Nanobody substitutions against muconolactone Delta-isomerase

The nanobody covers a mostly helical surface of muconolactone Delta-isomerase. One helix presents several arginines, another carries acidic side chains, and leucines and nearby loops supply nonpolar surface. Nothing here is measured: both the structures and the outcomes are computed predictions.

Target sequence: MLFHVRMDVAIPRDLDPAERDRLVAREKARALQLQEHGIWVHLWRVVGAYSNISVFDVQDTGELHDLLWSLPLFPFMRVEVTALTEHPSTQRAGQTVAEPTVRPPHT

Starting nanobody: QVQLVESGGGLVQAGGSLRLSCAASGFTRAMPDMAWFRRAPGKEREFVAAIEWLDGDTYYTDSVKGRFTISRDHAKNTVSLQMNSLRPEDTAVYYCARGLRYDDDFSPELFDYWGQGTRVTVSA

Predicted starting complex, target first:
């Protein structure tokens, strides 16, 4: 199942800098791991904000919840989840049979 | 509704082996770490071993390195601890625990679910 997720991160200014750096490094490692396993399928920077737009491919809402909860920066996140399903007009790779051939008219 | 149930404890002579198992329900691919802790009589709970659920990287306390092996089985939703070359000082109640977050700090406070424990007694 696919879920669109927006994460807005606000790390407290008074968090110890060494602890902040440690958590950010762990967050990066977790994100890379989940991408390698095909779970975190899209990860995009929101331009100009410490935020991302992501798509996760998980089995159900319980798996998504555990995933989000496991993120090192989760205590500093606001998360917005939108469930997705296949659109009937989606064009898939390899499904294109042939485009109609249009012969240009000769002037 | 995560539940952790340990098994495999018992009485064994020094130099012997035991295999502990932790059956889990409510597991997903997304959970970060599973670990074994132990509590010896009169002591506080101490970290023994951990395994990352997805990638299988393992971590051990120094006193068990080379003797204990942690493993996981995704199909059975189990975590195991193979304990070889057992010593009387390994005598303890062993607990299975699930990590709260993806973290390399194995303090007990960072684990949100615990089993009831299984007793291991190693006689001289």
């Amino acid at each position: 199942m696919l879920f669109h997720v927006r994460m807005d991160v606000a790390i407290p200014r008074d968090l110890d800098p060494a602890e902040r750096d440690r958590l950010v490094a762990r967050e990066k490692a977790r994100a890379l791991q989940l991408q390698e396993h095909g779970i975190w399928v899209h990860l995009w920077r929101v331009v100009g904000a410490y935020s991302n737009i992501s798509v996760f491919d998980v089995q159900d809402t319980g798996e998504l919840h555990d995933l989000l909860w496991s993120l090192p920066l989760f205590p500093f996140m606001r998360v917005e989840v939108t469930a997705l399903t296949e659109h009937p007009s989606t064009q898939r790779a390899g499904q294109t049979v042939a485009e109609p051939t249009v012969r240009p008219p000769h002037t | 509704q995560v539940q952790l149930v340990e098994s495999g404890g018992g009485l064994v002579q020094a130099g012997g082996s035991l295999r502990l198992s932790c059956a889990a329900s409510g597991f997903t691919r997304a959970m970060p770490d599973m670990a074994w802790f132990r509590r010896a009589p009169g002591k506080e709970r101490e970290f023994v071993a951990a395994i990352e659920w997805l990638d299988g990287d393992t971590y051990y306390t120094d006193s068990v390195k080379g003797r204990f092996t942690i493993s996981r089985d995704h199909a059975k939703n189990t975590v195991s601890l193979q304990m070889n070359s057992l010593r009387p000082e390994d005598t303890a109640v062993y607990y299975c625990a699930r990590g709260l977050r993806y973290d390399d700090d194995f303090s007990p406070e960072l684990f949100d679910y615990w089993g009831q424990g299984t007793r291991v007694t190693v006689s001289a």

Numbering runs sequentially along each chain and follows no antibody scheme. Each variant is made from the best design so far and compared with it.

1. First we look at binder Pro32 to Leu. Predicted call: reduced binding. This CDR1 proline rests against target Ser70, and with leucine the model cannot place the binder reliably. Proline's compact ring may hold the loop in a useful shape, so far as one substitution can tell. The starting design stays.

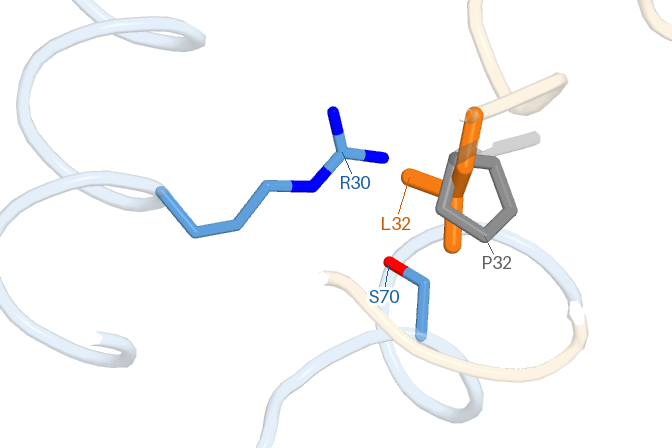
Pro32 to Leu beside target Arg30 and Ser70, with the old side chain gray, the new one orange and target residues blue. Only one of the repeated predictions is pictured each time, with dashes for its possible hydrogen bonds; some don't hold up in repeat predictions, and the text doesn't count them.

2. Our model suggests that binder Thr28 to Lys leaves recognition about the same. In CDR1, threonine touches target Glu63 and hydrogen-bonds to target Asp66. Lysine trades that bond for a salt bridge to target Asp60, while binder Arg29 loses its bridge to target Glu63. Gains and losses may cancel, and Thr28 stays.

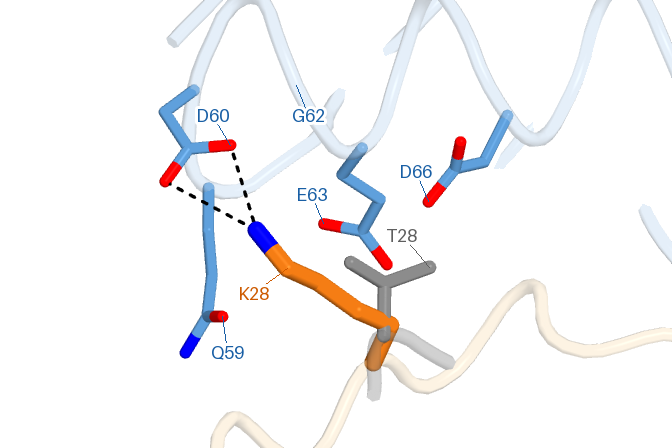
Thr28 to Lys, with target Asp60, Glu63 and Asp66.

3. Binder Tyr102 to Glu yields a design predicted to grip the target far less firmly. This CDR3 tyrosine lies against target Arg26, Ala29, Arg30 and Pro72, and its backbone hydrogen-bonds to that of target Ser70. No dependable pose emerges with glutamate, which probably cannot replace the ring's broad surface. Tyrosine is retained.

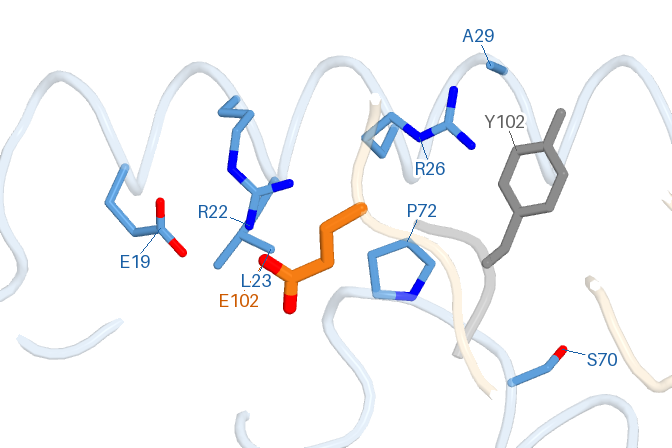
Tyr102 to Glu laid onto the earlier design's pose, with target Arg26, Ala29, Ser70 and Pro72.

4. For binder Arg29 to His, the predicted call is much reduced binding. From CDR1, arginine forms a salt bridge with target Glu63, touches target Ile39 and reaches the backbone of target Asp57. Histidine leaves the placement uncertain, plausibly because it is shorter and mostly neutral. Arg29 stays.

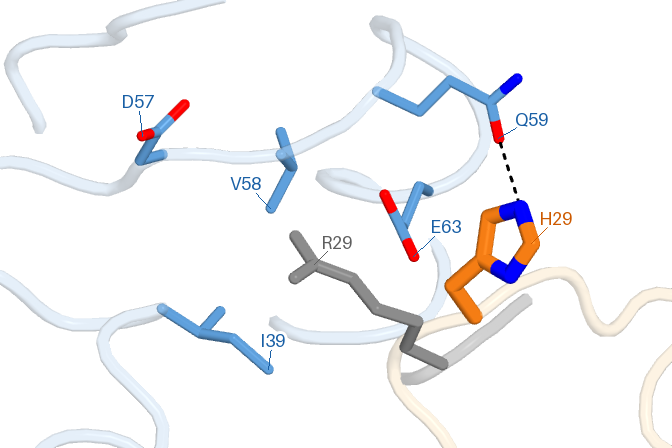
Arg29 to His, with target Ile39, Asp57 and Glu63.

5. The model suggests that binder Leu54 to Asn greatly hinders recognition. This CDR2 leucine sits against target Gln33 and His37, and the asparagine variant has no trustworthy pose. Polar residues also offer surfaces to pack against, which leucine may cover better. The substitution is dropped.

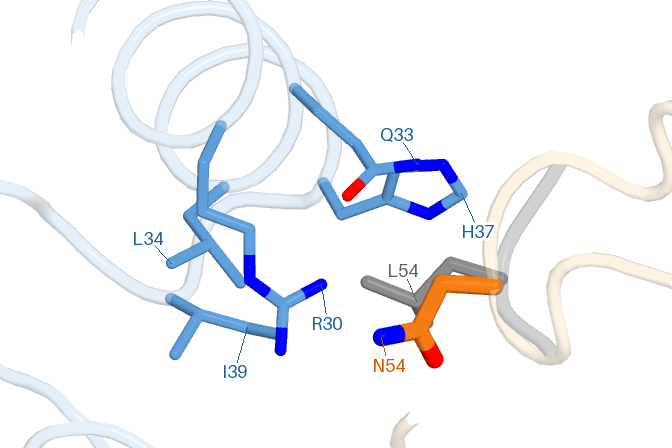
Leu54 to Asn laid onto the earlier design's pose, with target Gln33 and His37.

6. Binder Glu52 to Leu gives a design expected to hold the target far less firmly. The CDR2 glutamate hydrogen-bonds to target Gln33, which a leucine side chain cannot do. Losing that polar contact may be why the model finds no convincing arrangement. Glu52 stays.

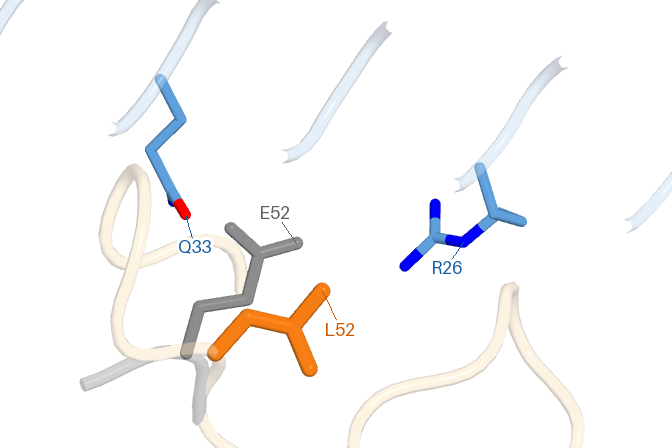
Glu52 to Leu laid onto the earlier design's pose, with target Arg26 and Gln33.

7. Next we look at binder Ala30 to Phe. Predicted call: enhanced binding. The CDR1 alanine touches target Asp66 and Leu67, with a backbone hydrogen bond to target Arg30. Phenylalanine keeps these and also reaches target Leu34, Ile39, Val58 and Glu63, apparently filling a largely hydrophobic pocket. Binder Arg29 gives up target Ile39 and Asp57, while binder Glu52 gains a salt bridge to target Arg30. Phe30 is carried forward.

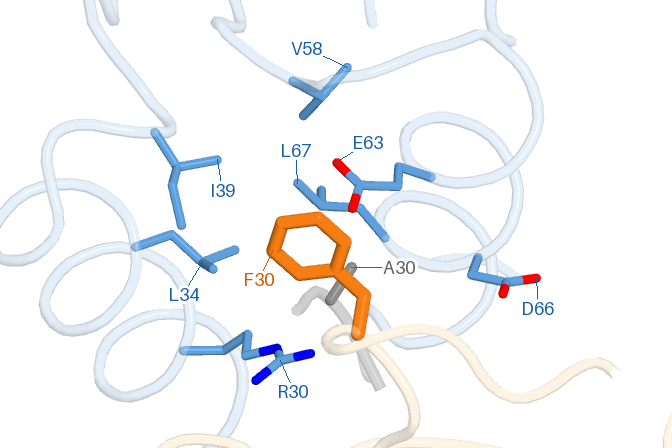
Ala30 to Phe, with target Leu34, Ile39, Val58 and Leu67.

8. Our model suggests that binder Asp33 to Tyr hinders recognition. Neither side chain makes a lasting target contact from this CDR1 position. Binder Arg98 and Leu100 gain contacts, but binder Phe30 loses its backbone bond to target Arg30 and its packing against target Val58. The cost may therefore be an indirect disturbance of CDR1. The substitution is not kept.

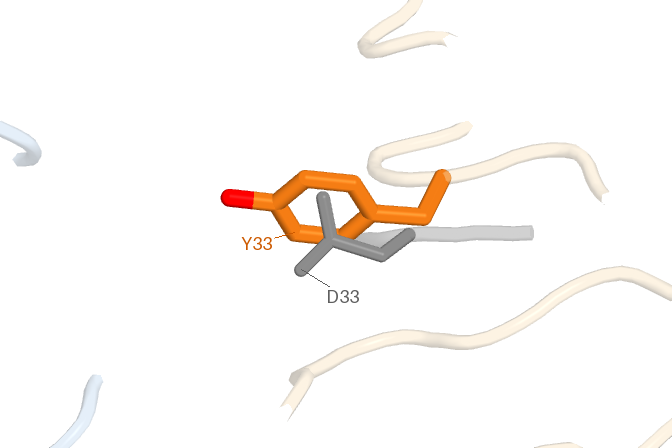
Asp33 to Tyr, with no target residue close enough to draw.

9. Binder Arg101 to Gly yields a much weaker predicted grip than the best design so far. The CDR3 arginine hydrogen-bonds to the backbone of target Trp69 and lies along target Ser70, Pro72 and Pro75. Glycine removes the side chain and probably loosens the loop, and the binder no longer docks convincingly. Arg101 stays.

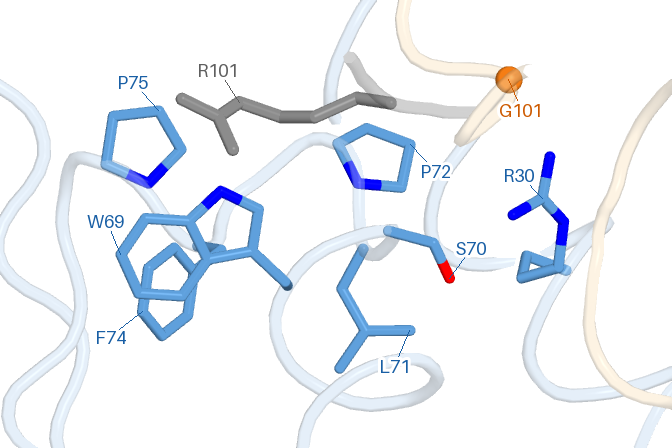
Arg101 to Gly, with target Trp69, Ser70, Pro72 and Pro75.

10. With binder Leu54 to Phe, the predicted call is sharply reduced binding. Leucine's packing against target Gln33 and His37 gives way to an unreliable pose. Since both a polar amide and a larger aromatic ring fare badly, the site seems to need leucine's shape as well as its nonpolar character. Leucine is retained.

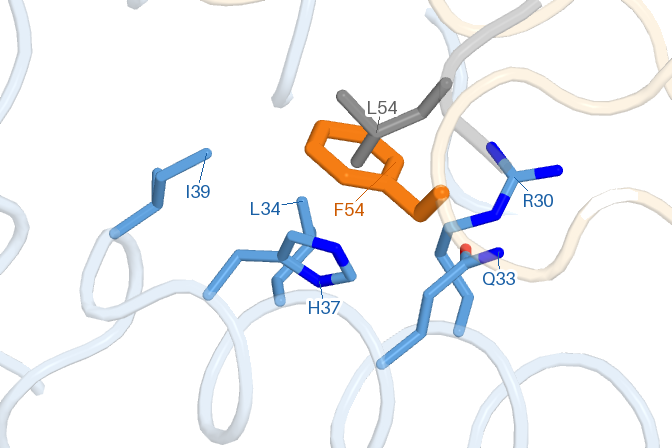
Leu54 to Phe, with target Gln33 and His37.

11. The model suggests that binder Thr28 to Arg hinders recognition. Arginine leaves target Asp66, which threonine hydrogen-bonds, to touch target Gln59 and form a salt bridge with target Asp60. As with lysine, binder Arg29 loses its bridge to target Glu63, and here binder Phe30 also loses target Ile39. Those losses may outweigh the new contacts, and Thr28 stays.

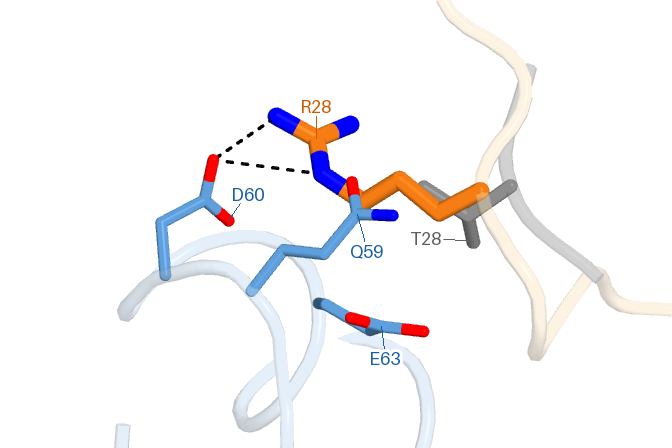
Thr28 to Arg, with the old binder laid onto the new pose beside target Gln59, Asp60 and Glu63.

12. Binder Phe30 to Asp gives a design predicted to hold on far less firmly. The ring's contacts with target Leu34, Ile39, Val58 and Leu67 give way to an uncertain placement. Burying a carboxylate among these residues is probably costly, consistent with a pocket that accepts alanine and prefers phenylalanine. Phe30 stays.

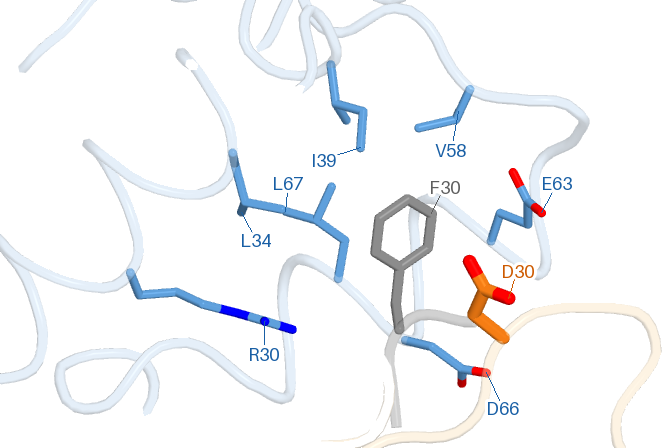
Phe30 to Asp laid onto the earlier design's pose, with target Leu34, Ile39, Val58 and Leu67.

13. Now we look at binder Tyr102 to Met. Predicted call: greatly reduced binding. In this background, tyrosine hydrogen-bonds to target Arg26 in addition to its packing. Methionine produces no reliable pose, suggesting that a flexible hydrophobic chain cannot stand in for the flat ring. Tyrosine is retained.

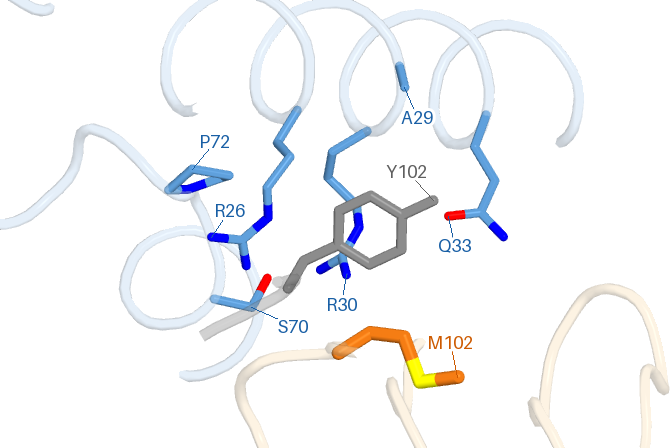
Tyr102 to Met, with target Arg26, Ala29, Arg30 and Pro72.

14. Our model suggests that binder Asp105 to Tyr severely hinders recognition. This CDR3 aspartate only grazes target Arg22, yet the variant cannot be placed with confidence. The contacts do not explain so large an effect, though loop shape or charge could matter. Asp105 stays.

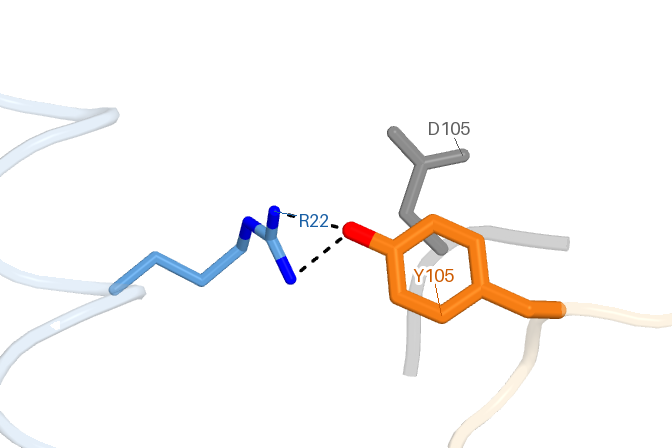
Asp105 to Tyr, with target Arg22.

15. Binder Gly99 to Arg yields a firmer predicted grip than the best design so far. Neither residue touches the target steadily, so the benefit may come through the shape of CDR3. Binder Asp104 gains a salt bridge to target Arg26 and binder Leu100 settles against target Trp69. Meanwhile, binder Glu52 loses its bridge to target Arg30, and binder Tyr102 loses target Ala29. Arg99 is carried forward with Phe30.

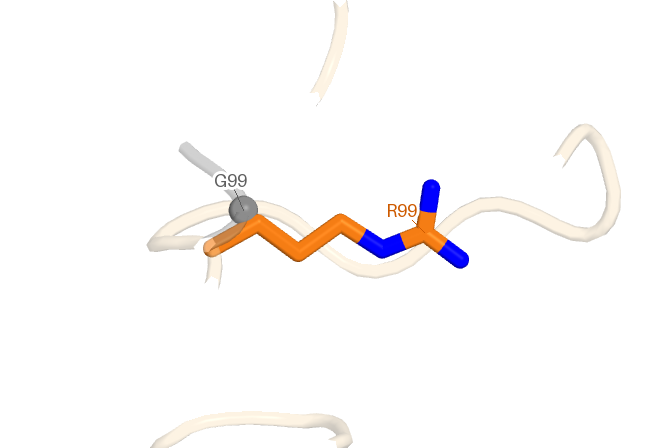
Gly99 to Arg, with no target residue close enough to draw.

16. For binder Asp104 to Thr, the predicted call is essentially unchanged binding. The CDR3 aspartate forms salt bridges with target Arg22 and Arg26, whereas threonine only brushes the latter. New contacts may compensate, including a hydrogen bond from binder Arg101 to the backbone of target Leu71. Asp104 stays.

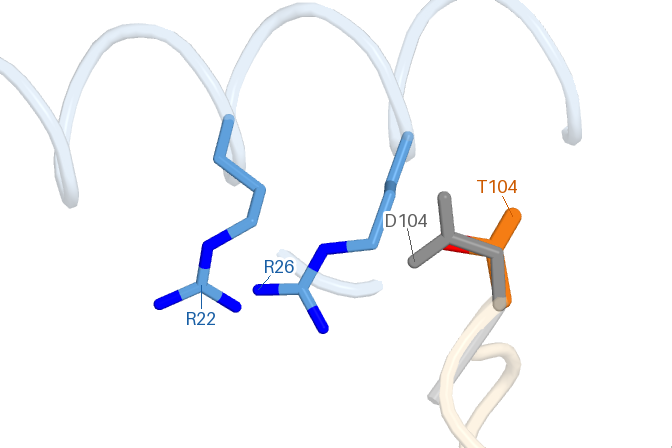
Asp104 to Thr, with target Arg22 and Arg26.

17. The model suggests that binder Tyr102 to Glu, now alongside Phe30 and Arg99, greatly hinders recognition. This time there is a pose, in which glutamate forms a salt bridge and a backbone hydrogen bond with target Arg26. Tyrosine's packing against target Arg26, Arg30 and Pro72 is gone, as is its backbone bond to target Ser70. Matching charge apparently cannot repay those losses, and Tyr102 stays.

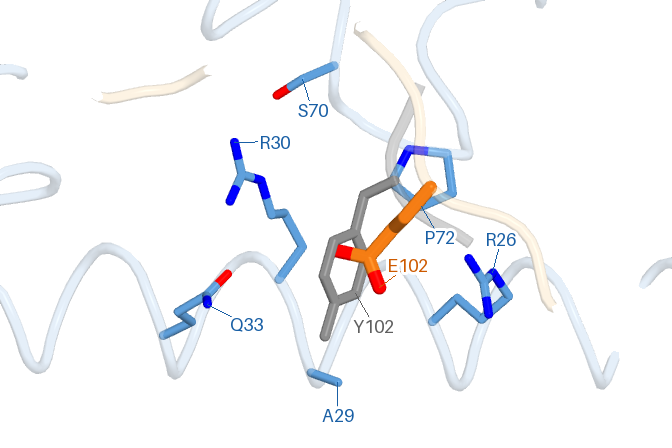
Tyr102 to Glu, with target Arg26, Arg30, Ser70 and Pro72.

18. Binder Asp33 to Tyr, now alongside Phe30 and Arg99, yields a design predicted to grip more firmly. Where aspartate has no lasting contact, tyrosine hydrogen-bonds to target Arg26. Binder Glu52 regains its bridge to target Arg30 and binder Tyr102 again touches target Ala29, although binder Asp104 loses its bridge to target Arg22. Only Arg99 distinguishes this design from variant 8, so it may arrange the loops to bring the tyrosine within reach. Tyr33 is kept.

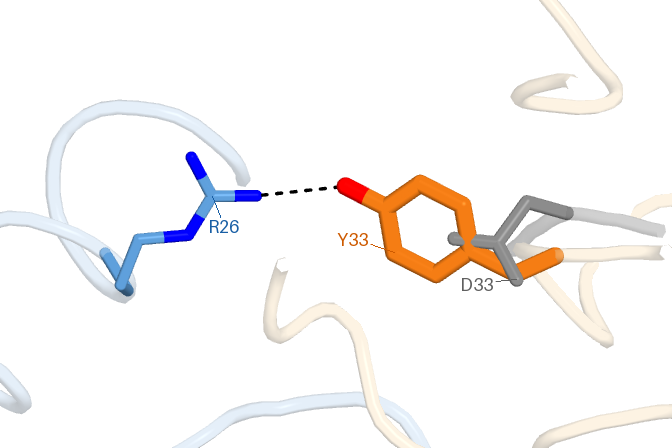
Asp33 to Tyr, with target Arg26.

The best design overall combines Ala30 to Phe, Asp33 to Tyr and Gly99 to Arg. It is predicted to bind far better than the starting nanobody, and its interface is modelled with confidence.

Final sequence: QVQLVESGGGLVQAGGSLRLSCAASGFTRFMPYMAWFRRAPGKEREFVAAIEWLDGDTYYTDSVKGRFTISRDHAKNTVSLQMNSLRPEDTAVYYCARRLRYDDDFSPELFDYWGQGTRVTVSA

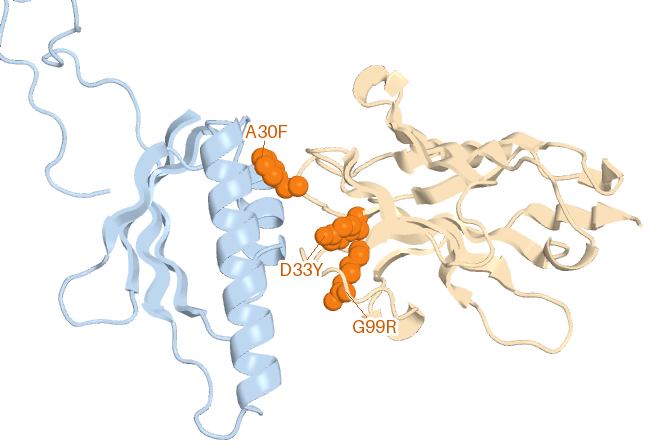
The whole final complex, with the target pale blue, the binder pale orange and the side chains that differ from the start as orange spheres.

So what does this target want from a binder? The predictions favor a large hydrophobic ring at binder position 30, against target Leu34, Ile39, Val58 and Leu67, and tyrosine at binder position 102, between the target's arginine-rich helix and Pro72. Around these, they favor binder Arg29 facing target Glu63, binder Glu52 pairing with target Arg30 and Gln33, and binder Arg101 stretching along the target's prolines. Binder Pro32, Leu54 and Asp105 are best left alone, while binder position 104 tolerates threonine. Binder Tyr33 is favored only with Arg99 present, so a rejected substitution can deserve another try in a new background.

The predictions argue against an acid at binder position 30, losing the ring at 102, removing the side chain at 101, or making 54 polar or bulkier. Long basic side chains at binder position 28 bring no predicted gain over threonine. On this surface, a new salt bridge appears to be worth little when it displaces existing packing and hydrogen bonds.